# Reading a minibinder interface on a HigA2-like helix-turn-helix protein

A phenylalanine on a short helix is the landmark of this site, with isoleucine, valine and lysine side chains of the starting binder gathered around it. The target is a HigA2-like helix-turn-helix domain-containing protein from Alphaproteobacteria, and the binder is a 79-residue minibinder. All structures and binding effects here are computed, not measured.

Target sequence: MSNIDFEESSGNVFEDLGFDSVTADRLTHKAELVGVLHRLQQERDLSQVAFSRLVGIPQPRLSKLYSGKIAGMSTDKLLDAIAKLGGHVTIRVEPHPAPAVAGRVEMELA

Starting binder: SPSDEDLIFVAIQRGNEIDIRPAAGGPVLLRVRFSKEMEDPDESLIDREGLERLSPRQKIKVVKLAIISGLLAIWEARR

Predicted complex (target, then binder):
Amino acid sequence: MSNIDFEESSGNVFEDLGFDSVTADRLTHKAELVGVLHRLQQERDLSQVAFSRLVGIPQPRLSKLYSGKIAGMSTDKLLDAIAKLGGHVTIRVEPHPAPAVAGRVEMELA
Amino acid sequence: SPSDEDLIFVAIQRGNEIDIRPAAGGPVLLRVRFSKEMEDPDESLIDREGLERLSPRQKIKVVKLAIISGLLAIWEARR
């Protein structure tokens, strides 16, 4: 074993780095939506100009999103962009029967 | 001008693993393991001290790069 001090993730790297569970889930969710947007761009085989116009996000902003700089992009804008590409988003809310147990926000990507 | 906010990170894929590290050099910060059967990639913190020295914005950048690259790699493997 190397002398590197490493640790397997608890399941959410943002939590491992000190973000609270709600924030960590929100950040993970947003990253996943950007990943979906990136996949749809590749699958559509559109020029960057055409893709930018279709989703309403300027090219410099898209480049920043794909490099992980997503703090300024709202989830609503990401969902809107996915919908403009013909994507279908389903949100399922399952109320937790025990109010003392914190819920999670998960995204299932197809 | 140099600052922590200008750090660039790269994702380097080798087989079923992706290393996330500073582009300028230095140790791997995160490692992402994936396969086409996974819904989510598995992450390992390789250099926790290096990760903890990053500003909150840089922590967000590096972790989101790991998530995005891992998901793209899973989807590419499924094609």
């Amino acid at each position: 074993m190397s002398n590197i001090d490493f640790e397997e993730s608890s399941g959410n790297v943002f939590e491992d780095l000190g973000f609270d569970s709600v924030t960590a889930d929100r950040l993970t969710h947003k990253a996943e939506l950007v990943g979906v947007l990136h996949r749809l761009q590749q699958e559509r085989d559109l020029s960057q100009v055409a893709f930018s116009r279709l989703v309403g996000i300027p090219q410099p902003r898209l480049s920043k999103l794909y490099s992980g700089k997503i703090a300024g992009m709202s989830t609503d804008k990401l969902l809107d962009a996915i919908a403009k590409l013909g994507g279908h988003v389903t949100i399922r809310v399952e109320p937790h029967p025990a109010p003392a147990v914190a819920g999670r926000v998960e995204m299932e990507l197809a | 001008s140099p600052s922590d906010e200008d750090l660039i990170f790269v994702a380097i894929q080798r087989g079923n693993e992706i290393d996330i590290r500073p582009a300028a050099g230095g140790p791997v910060l995160l490692r992402v393991r994936f396969s086409k059967e996974m819904e989510d990639p598995d992450e390992s913190l390789i250099d926790r001290e290096g990760l903890e020295r990053l500003s909150p914005r840089q922590k967000i950048k590096v972790v989101k790069l790991a998530i995005i690259s891992g998901l793209l790699a899973i989807w590419e493997a499924r094609r």

Each round compares a variant with the baseline, meaning the best design so far. Mutations are always in the binder.

## Round 1: R48E

R48E makes predicted binding much weaker. Arg48, in the binder's first helix, forms a salt bridge with target Glu7 and a hydrogen bond to the backbone of target Asp16. Glutamate puts a negative charge beside these acidic residues, which probably explains why the variant has no reliable modelled pose.

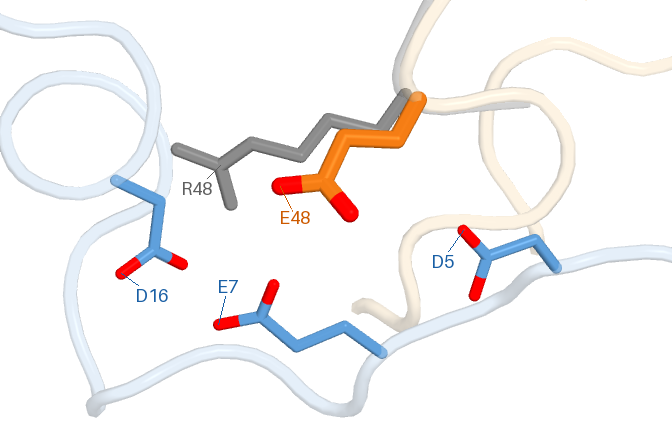
R48E overlaid on the baseline pose, with the old side chain gray, the new one orange, and target Asp5, Glu7 and Asp16 blue. Dashes in these pictures mark polar contacts in a single prediction; some don't hold up in repeat predictions, and the text doesn't count them.

## Round 2: K59W

With K59W, predicted affinity is lower. Lys59, in the binder's second helix, lies against target Leu17 and Phe19, presumably through its hydrocarbon stem. The variant cannot be placed with confidence, but a rigid indole may be too bulky here.

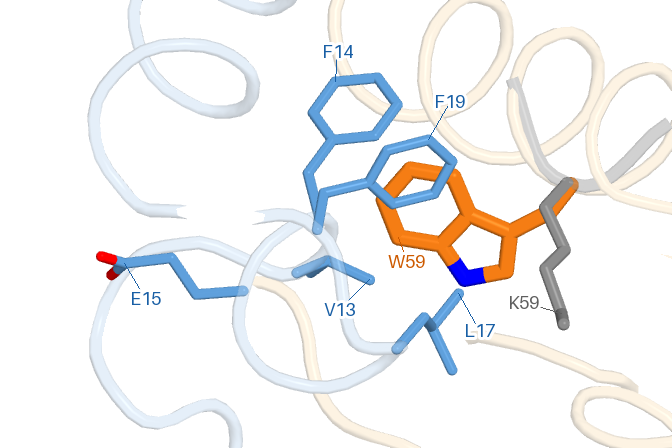
K59W overlaid on the baseline pose, near target Phe14, Leu17 and Phe19.

## Round 3: E43W/R48L

The E43W/R48L pair underperforms in silico. Glu43, on the binder's fourth strand, pairs its backbone with target Ser9 and touches target Val13. The new contacts are uncertain. Leucine cannot reproduce the polar bonds of Arg48, a plausible cost, though neither mutation is tested alone.

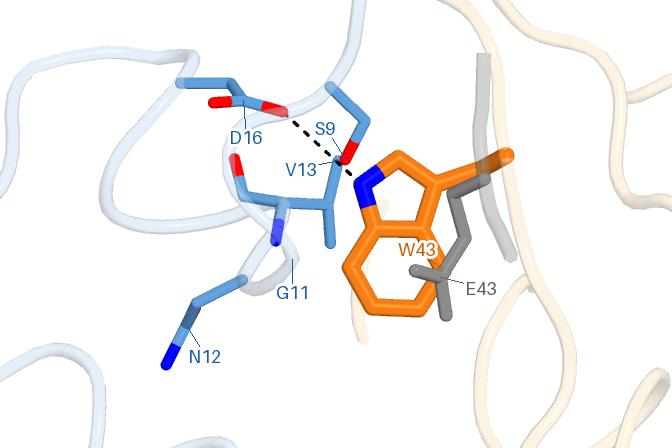
E43W with target Ser9, Asn12, Val13 and Asp16.

## Round 4: K59R

K59R is predicted to bind worse. Arginine preserves the charge, yet no dependable pose emerges. Taken with K59W, this suggests that target Leu17 and Phe19 suit a slim chain better than one ending in a broad, flat group.

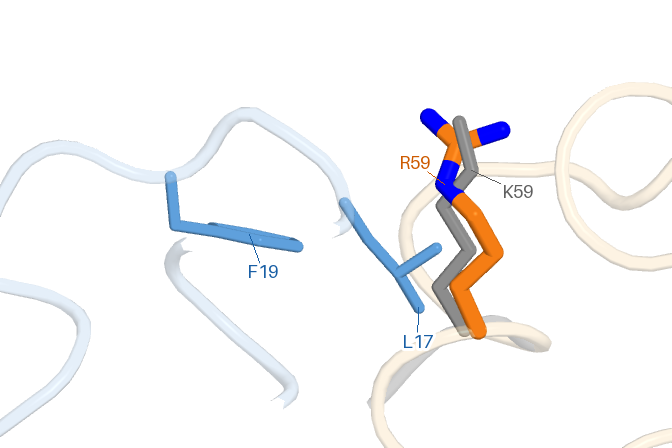
K59R superimposed on the baseline pose beside target Leu17 and Phe19.

## Round 5: I46H

I46H brings a large predicted loss. Ile46 sits in a binder loop and rests against target Phe6. The more polar histidine is probably a poorer partner for that hydrophobic ring, although the variant's binding geometry is unresolved.

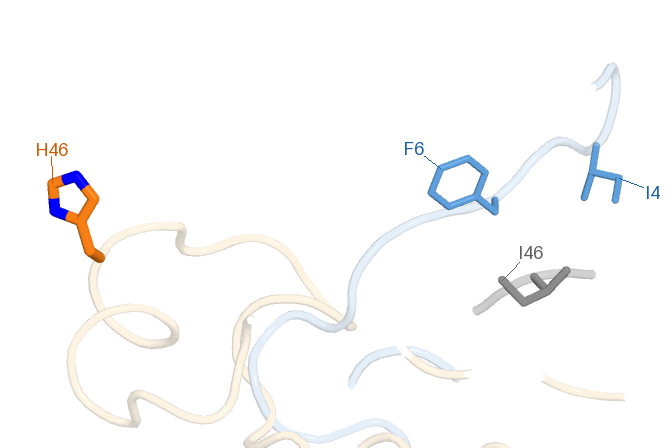
I46H overlaid on the baseline pose, with target Ile4 and Phe6.

## Round 6: L45E

Predicted binding is weaker with L45E. Leu45, on the binder's fourth strand, shares a backbone hydrogen bond with target Glu7 and nestles against target Ser9 and Val13. Glutamate yields no trustworthy pose, perhaps because it puts charge into a partly nonpolar contact.

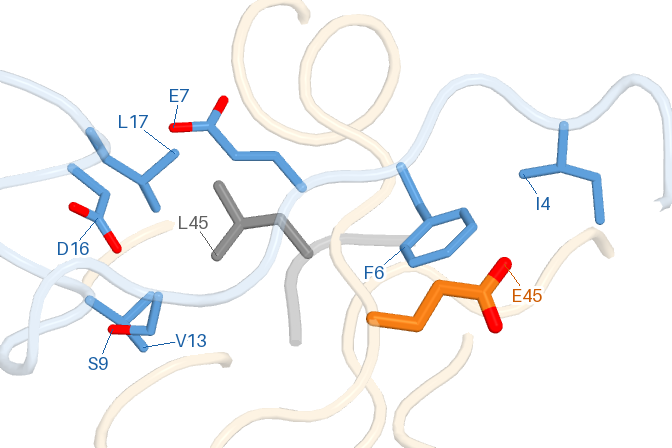
L45E placed on the baseline pose among target Glu7, Ser9, Val13 and Asp16.

## Round 7: V63Y

V63Y sharply lowers predicted affinity. From the binder's second helix, Val63 meets target Val13 and Phe14, the landmark phenylalanine. Tyrosine likely needs more room than this hydrophobic patch offers, and the modelled complex is unreliable.

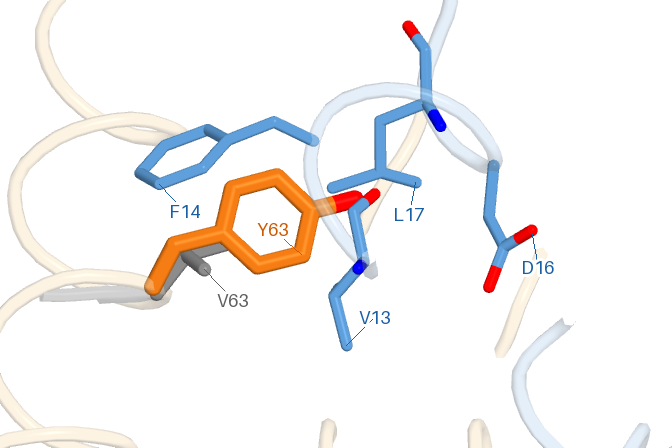
V63Y overlaid on the baseline pose, with target Val13, Phe14 and Leu17.

## Round 8: K59S/I67A

K59S/I67A is predicted to bind far worse. In the baseline, Lys59 covers target Leu17 and Phe19, while Ile67, further along the same helix, contacts target Thr28 and Ala31. Shortening both plausibly strips away packing, but the pose is uncertain and the blame cannot be divided.

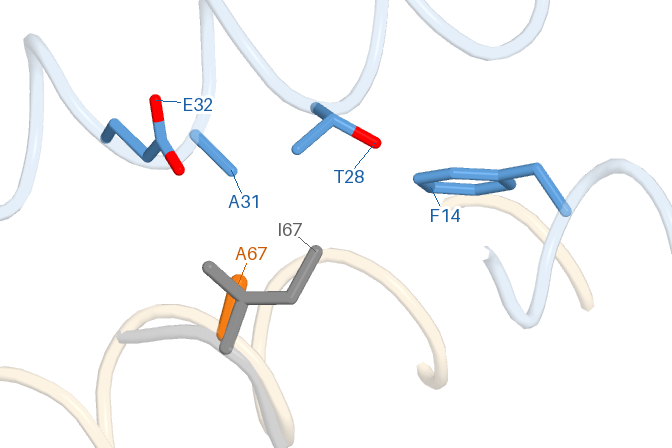
I67A superimposed on the baseline pose, near target Phe14, Thr28, Ala31 and Glu32.

## Round 9: L45D

L45D underperforms by a wide margin in silico. Aspartate is charged and offers little hydrocarbon to replace leucine against target Ser9 and Val13. Nearby target Glu7 and Asp16 may also repel it, though there is no firm pose to check.

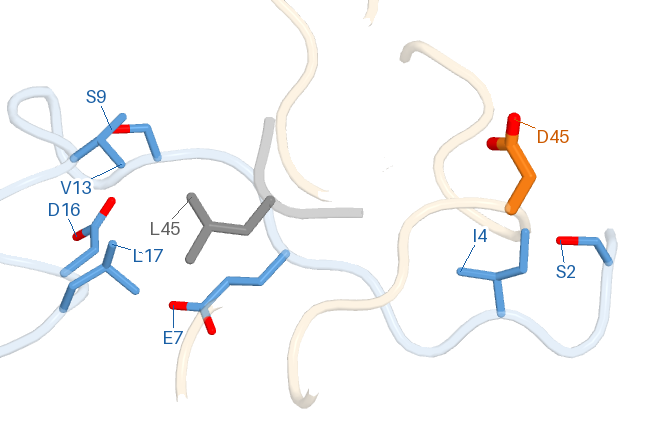
L45D overlaid on the baseline pose, with target Glu7, Ser9, Val13 and Asp16.

## Round 10: L45K

For L45K, predicted affinity is much lower, so the starting design remains the baseline. Lysine might seem to complement target Glu7 and Asp16, yet it too leaves the complex poorly defined. Since both charges fare badly, the likely requirement is a nonpolar side chain against target Val13.

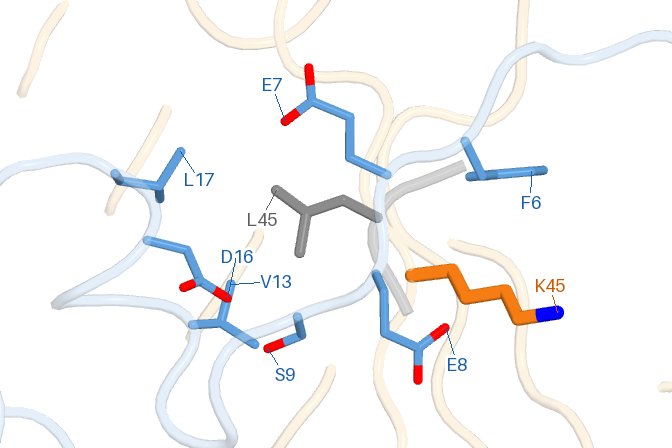
L45K with target Glu7, Ser9, Val13 and Asp16.

## Round 11: D40R/E43I

D40R/E43I gives a large predicted gain and becomes the baseline. Asp40, in a binder loop, sits close to the like-charged target Glu32. Arg40 instead forms a salt bridge with it, hydrogen-bonds to the backbone of target Met107 and leans on target Leu109, which binder Trp75 stops touching.

Ile43 keeps the contact with target Val13, while the backbone bond to target Ser9 disappears. Turning repulsion into attraction is an appealing explanation, but isoleucine may also suit Val13 better, so the credit belongs to the pair.

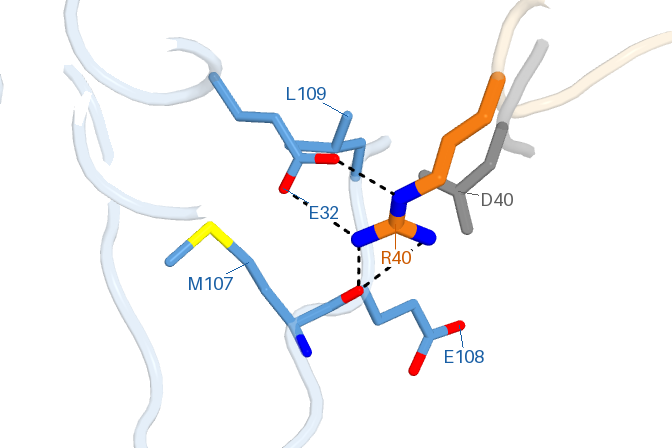
D40R with target Glu32, Met107, Glu108 and Leu109.

## Round 12: D47N

D47N leaves predicted affinity about the same and is not kept. Neither aspartate nor asparagine at this binder loop position engages the target consistently, which fits the lack of effect.

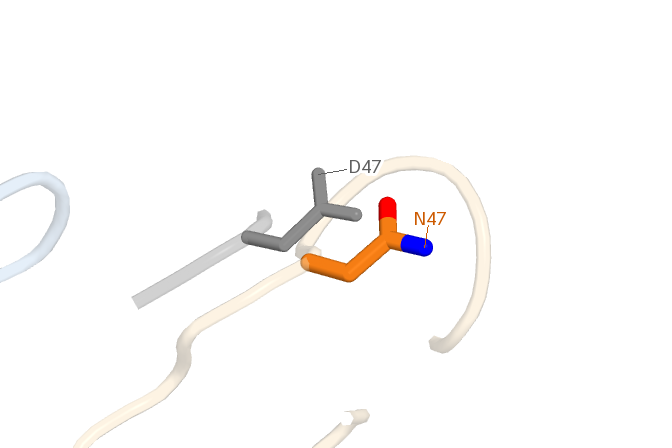
D47N, with no target residue near enough to show.

## Round 13: V63M

V63M weakens predicted binding, so valine stays. Methionine retains the contacts with target Val13 and Phe14 and also reaches target Leu17, but touching more does not mean fitting better. Together with V63Y, this points to a space suited to a compact side chain.

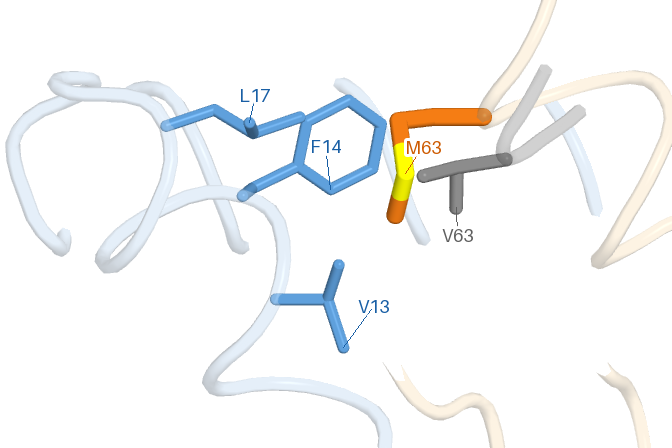
V63M with target Val13, Phe14 and Leu17.

## Round 14: K61Q

K61Q outperforms the baseline in silico and is carried forward. Lys61, in the binder's second helix, has no persistent partner on the target, whereas Gln61 settles against target loop residues Gly68 and Lys69. A neutral amide can probably approach that lysine more easily than another positive charge can.

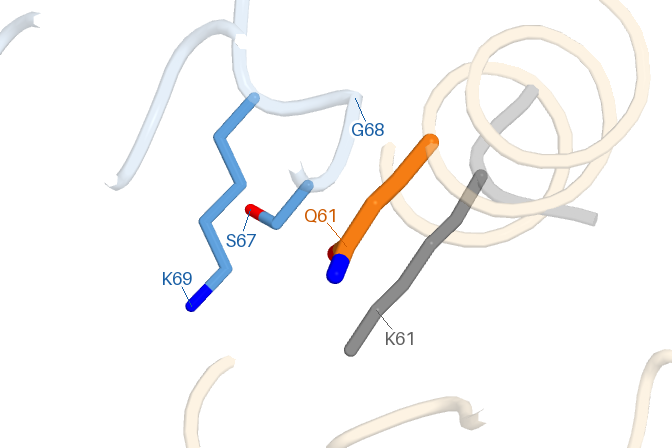
K61Q with target Ser67, Gly68 and Lys69.

## Round 15: K64A

Predicted affinity is higher with K64A, which joins the baseline. Lys64, in the binder's second helix, contacts target Phe14, Leu27, Ala31, Gly68 and Ile70. Alanine keeps only Gly68 and Ile70, but binder Ile60 now reaches target Ile70 and Ala71. Removing a long, charged side chain from these largely nonpolar surroundings may let the helix seat more closely.

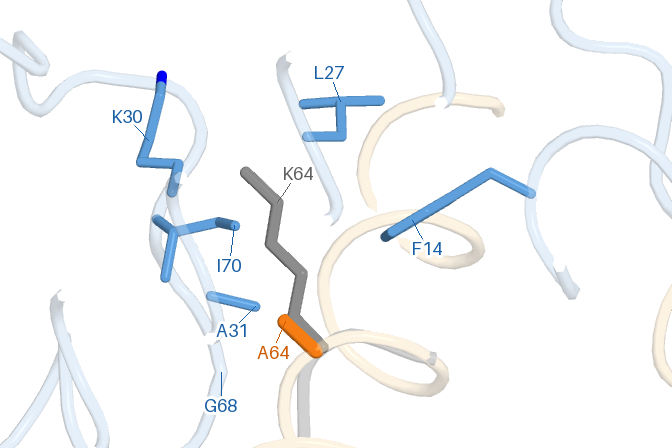
K64A with target Phe14, Leu27, Ala31, Gly68 and Ile70.

## Round 16: L65N

With L65N, predicted binding is essentially unchanged, and the baseline keeps leucine. Either side chain reaches from the binder's second helix to target Ser67, suggesting that this contact depends little on hydrophobicity.

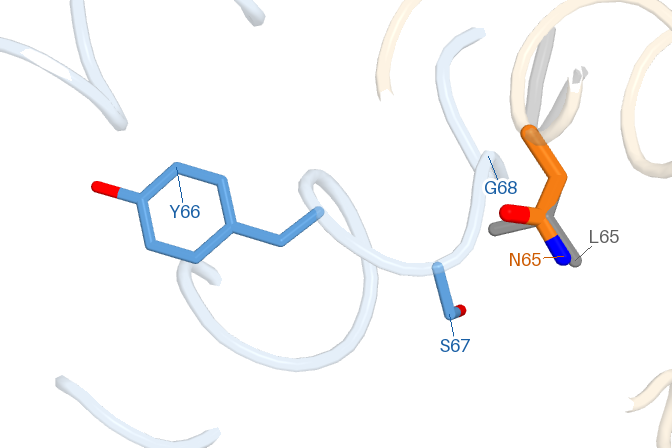
L65N with target Tyr66, Ser67 and Gly68.

## The final design: D40R/E43I/K61Q/K64A

The top-ranked variant carries D40R/E43I/K61Q/K64A. It is predicted to bind far better than the start, and its interface is modelled with confidence.

Final binder: SPSDEDLIFVAIQRGNEIDIRPAAGGPVLLRVRFSKEMERPDISLIDREGLERLSPRQKIQVVALAIISGLLAIWEARR

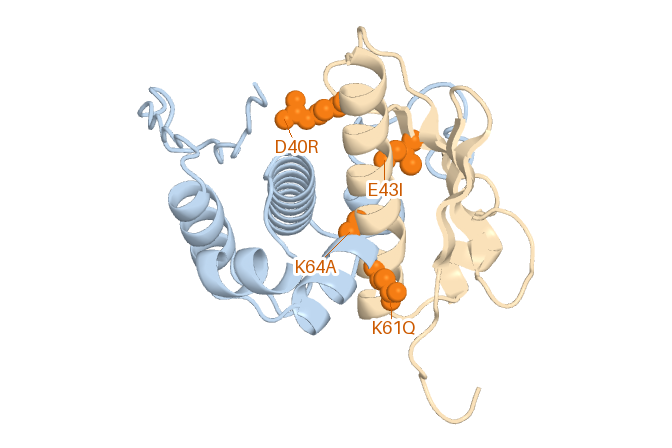
The whole final complex, with the target pale blue, the binder pale orange and the side chains that differ from the start as orange spheres.

## What this target wants from a binder

The predictions favor a helix with a mostly hydrophobic face. Binder Ile60 and Val63 flank target Phe14, and Lys59 lies along target Leu17 and Phe19. Further along, binder Ile67, Ile68, Leu71, Leu72 and Trp75 follow the target helix from Thr28 to Arg39, although none of these is tested alone. Facing the target's Gly68 loop, the preference is for neutral glutamine at binder position 61 and small alanine at 64.

Outside that helix, the predictions favor hydrophobic residues at binder positions 45 and 46, arginine at 48 for the backbone of target Asp16, and arginine at 40, opposite target Glu32, combined with isoleucine at 43. The evidence for 45, 46 and 48 comes from the starting design, whose contacts with target Phe6 and Glu7 are absent from the final model. Binder positions 47 and 65 tolerate asparagine.

For predicted affinity, avoid either charge at binder position 45, histidine at 46, an acid at 48, bulkier side chains at 59 or 63, and trimming 59 and 67 together.